# Designing a Minibinder Against Methylated-DNA--Protein-Cysteine Methyltransferase

The target was methylated-DNA--protein-cysteine methyltransferase from Bacteroidales.

Target sequence: MSIFYYSSPVGILEIKSTESHITQLLFKESAKTSSENIPAVMKECIRQLDEYFSGNRKDFTLPLAPEGTTFQCSVWKALQTIPYGQTISYKELAERVEHPKACRAVGTANGRNPIVIIIPCHRVIAANGTLGGYAGGLDIKTILLKLEGIDRF

Starting binder sequence: MSVREMREKFRLFLRILFRLLRQARRFERRGDPESLESVRESIIRLFRTFFQRFRQFIREQRRRRQQ

The two are predicted to dock like this:
């Protein structure tokens, strides 16, 4: 397991990886010492994040291994189908995971996303157009949506 | 990439840079040298990424003039 602390325009992100897969990307208040010999998958993740935040990448092509229940993983897989610059509602997300009456459970799984940004939980909003929630706070959610060209929510 | 698109990317570069500089000031004030170093590394990568894109833009404009 390797760890890298990435400073982004939305704050510090702690990235964890195996030799072959990204497993976590989470907001932190401060950085600690990164691993010395980070694997190629981590170097590629850093490169793709640099491109994303500079407006030069819309889609991530990284191998992901988020850890969770079968239901959580199905939600996180469905999130990856939401294109850059688009949003869906929690109801629509529940429909995509074939549990259309489970909006609350889907919302909870969305909020427990272990790989923020790359698994785009920020692209899910409430049906009335309000932001709902976000693990890093609504200020960060707003910034990410604006970066992607979404100014009306 | 058009001149308008390059201008938009420069404006984004500046917004990101200002956000990172504000973070650097905050970490400096509270005495958090590891976070400050992480921010400094990101600023260096930001400049590298922007100038790589800018060089590509210049090469594309030169090619268009030669056609």
């Amino acid at each position: 397991m390797s760890i890298f602390y990435y400073s982004s325009p939305v704050g510090i992100l702690e990235i964890k990886s195996t030799e072959s897969h990204i497993t976590q990307l989470l907001f932190k208040e401060s950085a600690k010492t990164s691993s010395e010999n980070i694997p190629a998958v981590m170097k590629e993740c850093i490169r793709q994040l640099d491109e994303y935040f500079s407006g030069n990448r819309k889609d991530f092509t990284l191998p992901l291994a988020p850890e969770g229940t079968t239901f959580q993983c199905s939600v996180w897989k469905a999130l990856q189908t939401i294109p850059y610059g688009q949003t869906i509602s929690y109801k629509e997300l529940a429909e995509r995971v074939e549990h259309p009456k489970a909006c609350r459970a889907v919302g909870t799984a969305n909020g427990r996303n272990p790989i923020v940004i790359i698994i785009p939980c920020h692209r899910v909003i409430a049906a009335n157009g309000t932001l709902g929630g976000y693990a890093g706070g609504l200020d960060i959610k707003t910034i990410l949506l604006k970066l992607e060209g979404i100014d009306r929510f | 990439m058009s001149v308008r698109e390059m201008r938009e990317k420069f404006r984004l570069f500046l917004r990101i840079l200002f956000r990172l500089l504000r973070q650097a000031r905050r970490f400096e004030r509270r005495g958090d040298p590891e976070s400050l170093e992480s921010v400094r590394e990101s600023i260096i990568r930001l400049f590298r990424t922007f100038f790589q894109r800018f060089r590509q833009f210049i090469r594309e404009q030169r090619r268009r003039r030669q056609q």

All structures and effects on binding described here were computed, not measured by experiment.

## The Asp50–Asn56 stretch and the Pro9 loop

The first step mutated binder Lys9 to Arg and Arg45 to Val. Lys9, in the first helix, had hydrogen-bonded to target Asn56 and the Gly55 backbone. Arg45, in the second, had rested against target Tyr6 and Ile46 and formed a salt bridge with Asp50. The variant was predicted to have greatly reduced affinity. No reliable pose emerged, but valine cannot form a salt bridge, which may have contributed.

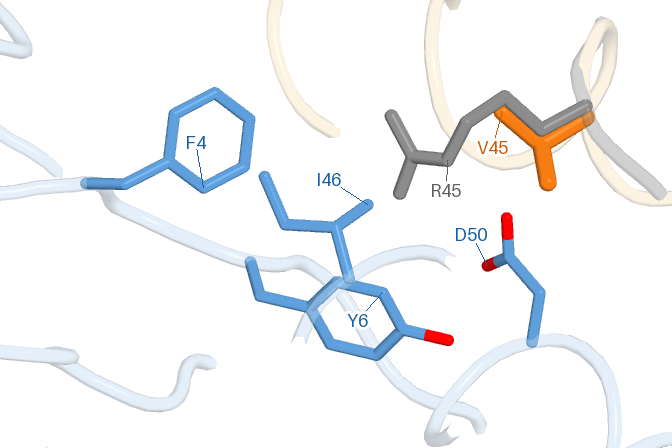
Arg45 to Val, overlaid on the earlier pose near target Tyr6, Ile46 and Asp50, with the old side chain gray, the new one orange and target residues blue. Only one of the repeated predictions is pictured each time, with dashes for its possible hydrogen bonds; the discussion ignores those that don't recur across predictions.

The next step changed Ile16 to Phe and Leu20 to Lys, where the old side chains had touched target Pro9 and Ser8, respectively. Predicted binding worsened. Phe16 extended to target Phe53, Ile143 and Leu147, and Lys20 bonded to the Ser7 backbone, but binder Ser38 and Val39 lost hydrogen bonds to that serine. The added bulk or charge may have disturbed the fit around this loop.

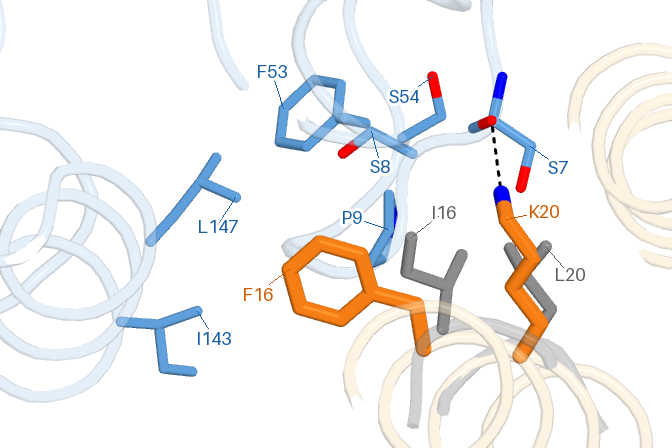
Ile16 to Phe and Leu20 to Lys, with target Ser7, Pro9, Phe53, Ile143 and Leu147.

Arg19 to Met came with Glu41 to Met. The arginine had lain against target Pro9 and Ile143, while the glutamate only grazed Phe4. Relative to the incumbent, the best design so far, the computed outcome was a large loss. Met19 kept the same partners and Met41 had no stable contact, so the contacts offered little explanation.

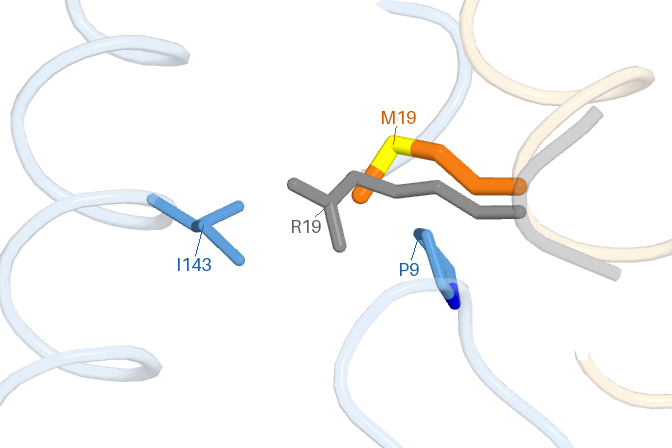
Arg19 to Met beside target Pro9 and Ile143.

Another step mutated Ile16, still against target Pro9, to Val, and Glu34 to Ala. The glutamate had touched target Lys32 and hydrogen-bonded to Thr33. The pair was expected to improve binding and was carried forward. Val16 and Ala34 kept their packing partners, although the Thr33 bond disappeared. Smaller side chains may have let the helices settle more comfortably.

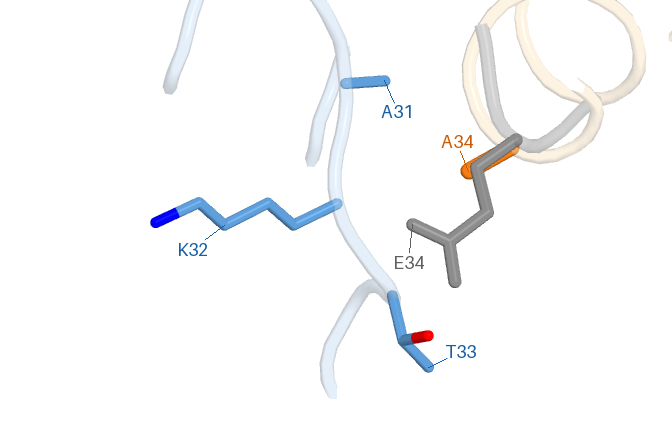
Glu34 to Ala near target Ala31, Lys32 and Thr33.

Lys9 to Leu was then combined with Thr49 to His. The lysine had engaged target Gly55 and Asn56, and the threonine had brushed Asp50, Ser54 and Asn56. Modelled binding was sharply reduced. His49 met target Ser54, but Leu9 made no lasting contact and the binder shifted, taking its Arg19 away from target Pro9 and Ile143. The lysine's hydrogen bonds had plausibly helped to position the helix.

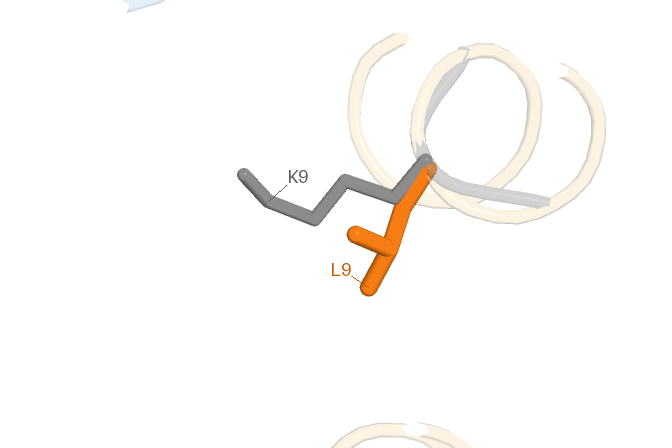
Lys9 to Leu, with the old binder overlaid on the new pose and no target residue close enough to draw.

Arg30 to Lys and Arg45 to Ala replaced residues that had bonded to the target's Glu29 backbone and Asp50 side chain, respectively. This variant was computed to have much lower affinity. The binder adopted a different pose, with Lys30 disengaged and Ala45 skimming target Ser7 through Pro9. Losing polar anchors at separate sites probably allowed the move.

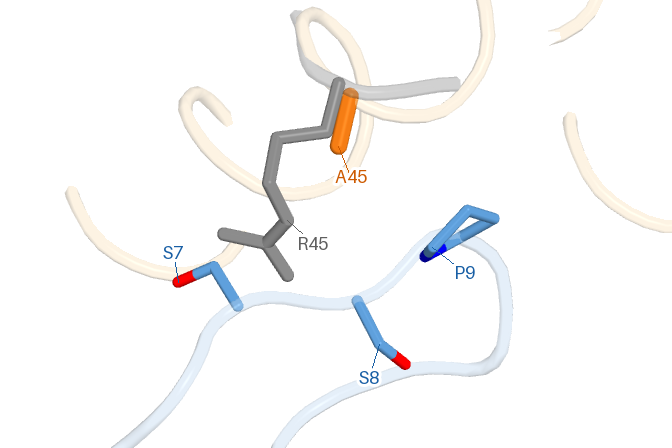
Arg45 to Ala near target Ser7, Ser8 and Pro9, with the old binder overlaid on the new pose.

## Contacts around Ser7, Ala31 and Leu147

One step changed Arg19, which lay on target Pro9 and Ile143, to Glu, and Ser35, which bonded to the target's Ala31 backbone, to Lys. Predicted binding worsened greatly. The complex could not be modelled with confidence, leaving charge reversal at position 19 and crowding at position 35 as possible causes.

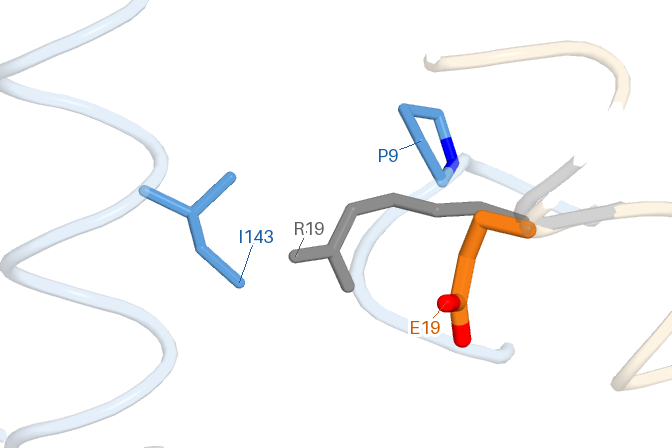
Arg19 to Glu, overlaid on the earlier pose beside target Pro9 and Ile143.

Leu12 to Arg accompanied Leu20 to Lys. These leucines had touched target Ser54 and the Ser7–Ser8 segment, respectively. Against the incumbent, the modelled result was a heavy loss. Arg12 and Lys20 bonded to the backbones of target Leu147 and Ser7, while binder Ser42 lost its own Ser7 bond. The new bonds may not have repaid the cost of stripping water from charged groups.

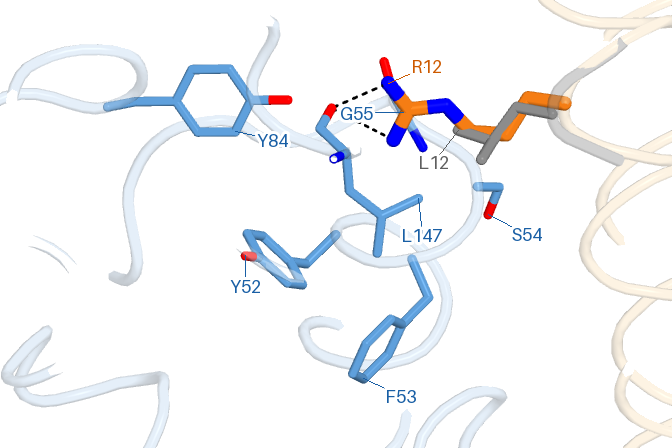
Leu12 to Arg among target Phe53, Ser54, Gly55 and Leu147.

Ser35 to Met and Ser42 to Arg altered serines that had hydrogen-bonded to the backbones of target Ala31 and Ser7, respectively. The mutations were expected to weaken binding severely. No dependable pose was found. Serine bonds at short range, so longer side chains may have held the second helix off the target.

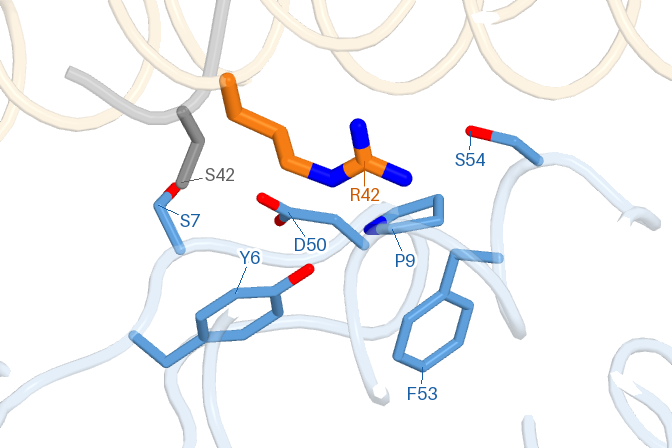
Ser42 to Arg near target Tyr6, Ser7, Pro9 and Asp50.

The following step mutated Leu12, against target Ser54, to Ile, and Val16, against target Pro9, to Leu. Binding, as computed, fell steeply. The variant's placement was uncertain, but since both positions stayed hydrophobic, side-chain shape was the likely difficulty.

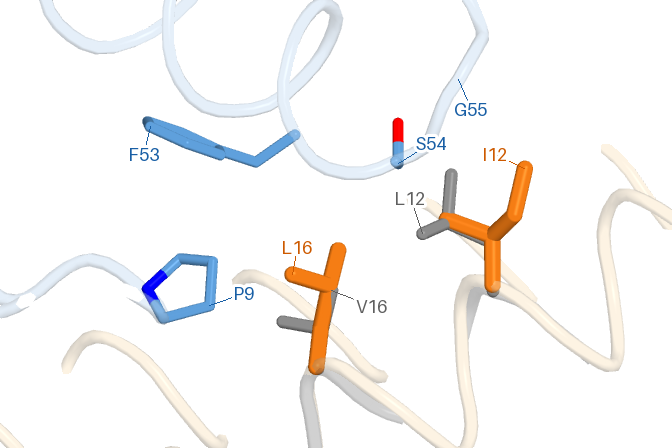
Val16 to Leu and Leu12 to Ile, overlaid on the earlier pose near target Pro9, Phe53 and Ser54.

Ser38 to Met was paired with Arg53 to Gln. The serine had bonded to target Ser7 and the Tyr5 backbone, whereas the arginine scarcely reached Asn56. The change was predicted to reduce affinity substantially. Met38 spread across target Tyr5 through Ser7 and Ala31, Gln53 grazed Ser54, and binder Arg30 lost its bond to target Glu29. Methionine may have been too large for the gap.

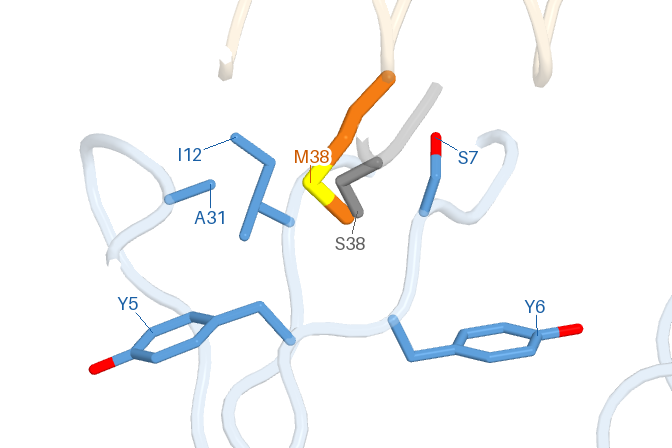
Ser38 to Met among target Tyr5, Tyr6, Ser7 and Ala31.

Arg19 to His and Arg45 to Tyr replaced the arginines lying against target Pro9 and Asp50, respectively. Modelled binding worsened drastically. No trustworthy pose resulted, consistent with rings substituting poorly for long, flexible, positively charged side chains.

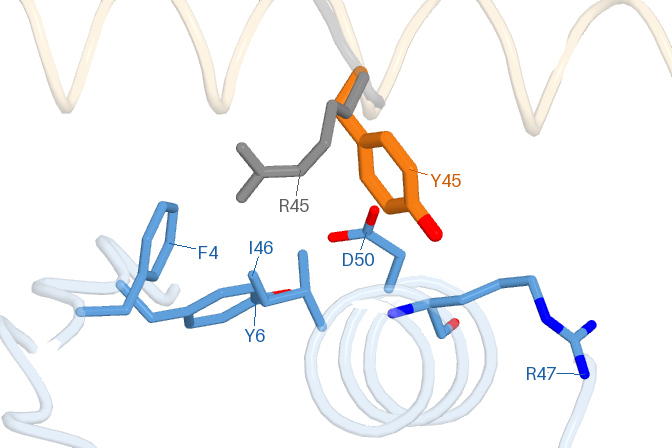
Arg45 to Tyr, overlaid on the earlier pose near target Tyr6, Ile46 and Asp50.

Ser38, bonded to target Tyr5 and Ser7, was next mutated to Ala, and Arg53, at the edge of target Asn56, to Leu. The predicted outcome was essentially even, and the incumbent stayed. Both new residues touched the target only lightly, while binder Gln23 gained a bond to target Ser7. Beside the methionine result, this suggested that small size mattered more at position 38 than the hydroxyl did.

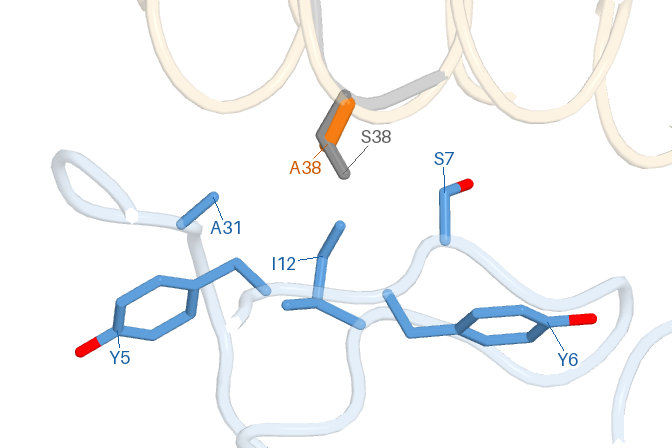
Ser38 to Ala near target Tyr5, Ser7, Ile12 and Ala31.

## The Ile143–Leu147 helix and the rim of the interface

Arg15 to Phe was introduced with Val39 to Thr. The arginine had no persistent target contact, while the valine lay against target Ser7 and bonded to it through its backbone. The pair was expected to strengthen binding and became the incumbent. Phe15 settled on target Ile143, Lys146 and Leu147, and Thr39 hydrogen-bonded to Ser7. Covering a largely nonpolar patch and matching a serine with a hydroxyl could each have helped.

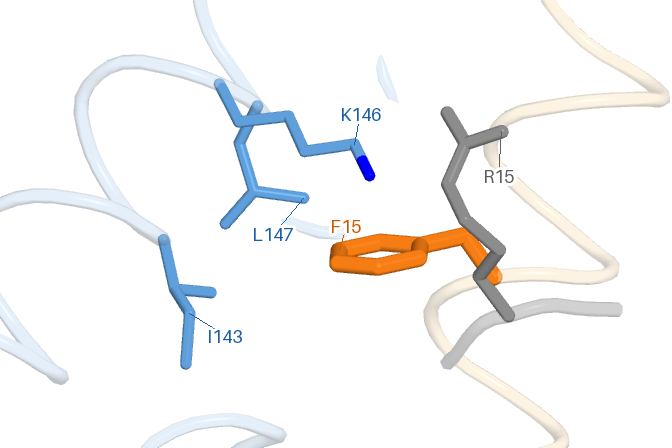
Arg15 to Phe against target Ile143, Lys146 and Leu147.

Arg45 to Ala was then tried with Arg53 to Glu. The former had contacted target Ile46 and Asp50, and the latter now rested on Asn56. Predicted binding was greatly reduced. Ala45 and Glu53 only brushed target Asp50 and Asn56, respectively. The missing salt bridge was the likeliest cause, since every variant lacking Arg45 had fared poorly, though always alongside another mutation.

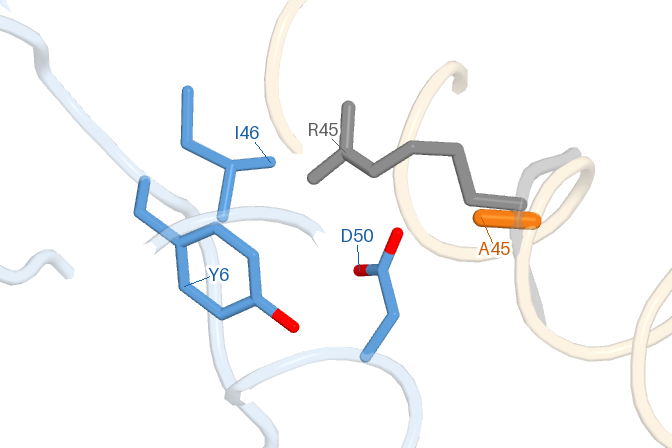
Arg45 to Ala near target Tyr6, Ile46 and Asp50.

Phe27 to Tyr and Arg53 to Lys changed residues resting on target Ile12 and Asn56, respectively. The variant was computed to be about neutral for affinity and was not retained. Both contacts persisted, presumably because the ring and the long basic side chain were preserved.

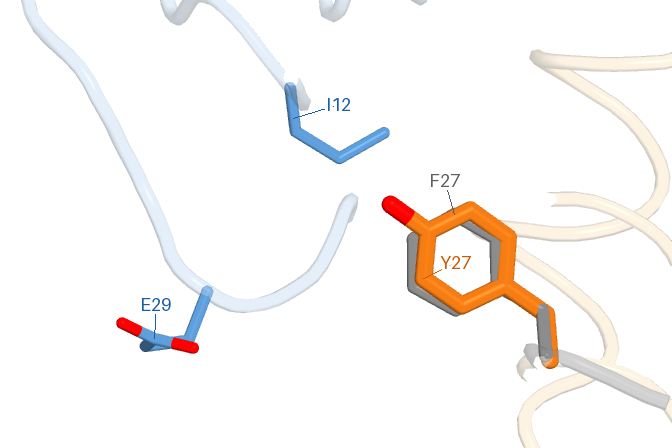
Phe27 to Tyr near target Ile12 and Glu29.

Lys9, bonded to target Gly55 and Asn56, was mutated to Asn, together with Leu46, which grazed target Ser54, to Thr. Modelled binding worsened. Thr46 lay loosely by target Pro9, Asn9 had no steady partner, and binder Leu12 and Phe15 lost contact with target Leu147 and Lys146, respectively. Asparagine was probably too short to make the lysine's bonds.

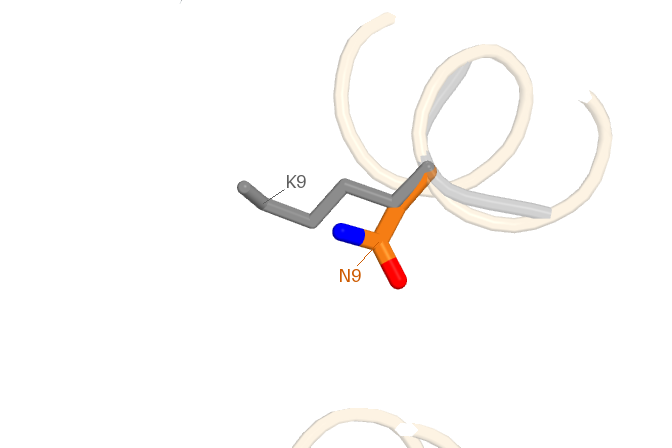
Lys9 to Asn, with the old binder overlaid on the new pose and no target residue close enough to draw.

Leu46 to Gln and Thr49 to Val altered residues that had made only glancing contact around target Ser54. Compared with the incumbent, the predicted outcome was a gain, and both were carried forward. Gln46 hydrogen-bonded to the backbone of target Asp50, and Val49 fitted against Ser54. Either contact could have tightened this loosely engaged stretch of the second helix.

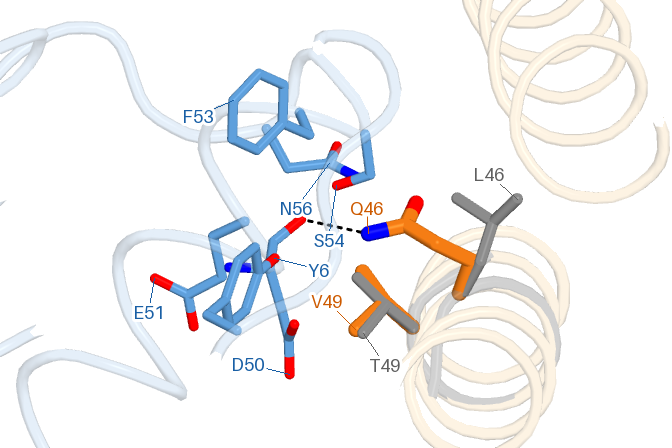
Thr49 to Val and Leu46 to Gln near target Asp50, Ser54 and Asn56.

Val16, on target Pro9, was returned to Ile, while Gln52, which had no regular target contact, became Glu. This was expected to leave binding about as it was, and the incumbent remained. Ile16 still met target Pro9, and Glu52 stayed unengaged. That tolerance hinted that the earlier gain owed more to Ala34 than to Val16, although the surrounding sequence had changed.

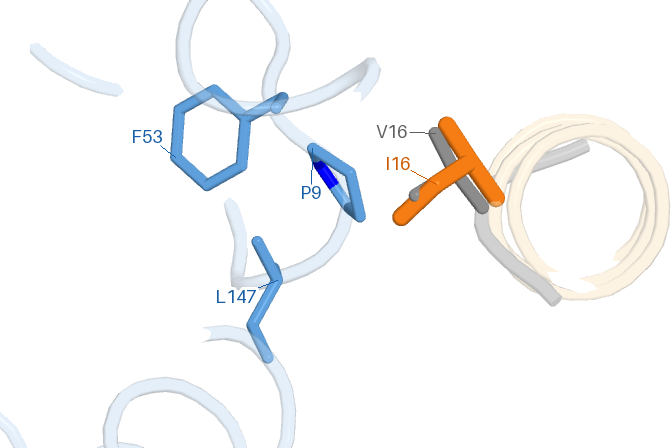
Val16 to Ile near target Pro9, Phe53 and Leu147.

## What the target wants from a binder

The best design carried Arg15 to Phe, Ile16 to Val, Glu34 to Ala, Val39 to Thr, Leu46 to Gln and Thr49 to Val. It had a confidently modelled interface and was predicted to bind far better than the starting design.

Final binder sequence: MSVREMREKFRLFLFVLFRLLRQARRFERRGDPASLESTRESIIRQFRVFFQRFRQFIREQRRRRQQ

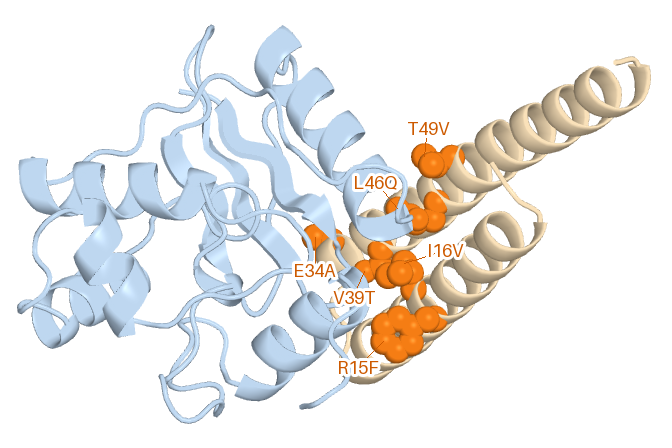
The whole final complex, with the target pale blue, the binder pale orange and side chains that differ from the start as orange spheres.

Because mutations came in pairs, preferences at single positions remained inferences. The predictions favored long basic side chains at binder Lys9, bonding to target Gly55 and Asn56, at Arg19, lying on target Pro9 and Ile143, and at Arg45, bridging to target Asp50. They also favored nonpolar packing by binder Leu12 and Phe15 near target Leu147, by valine or isoleucine at position 16 and by Leu20 against target Pro9, and by an aromatic ring at position 27 on target Ile12.

Along the second helix, the models preferred small residues at binder positions 34, 35, 38, 39 and 42, with hydroxyls able to bond to target Ser7 or the nearby backbone. Binder Gln46 and Val49 suited the target's Asp50–Ser54 turn, while position 53 was comparatively tolerant. The predictions argued against replacing the basic anchors, placing charges at positions 12 and 20, or putting bulky side chains where the second helix ran close to the target, even when they added contacts.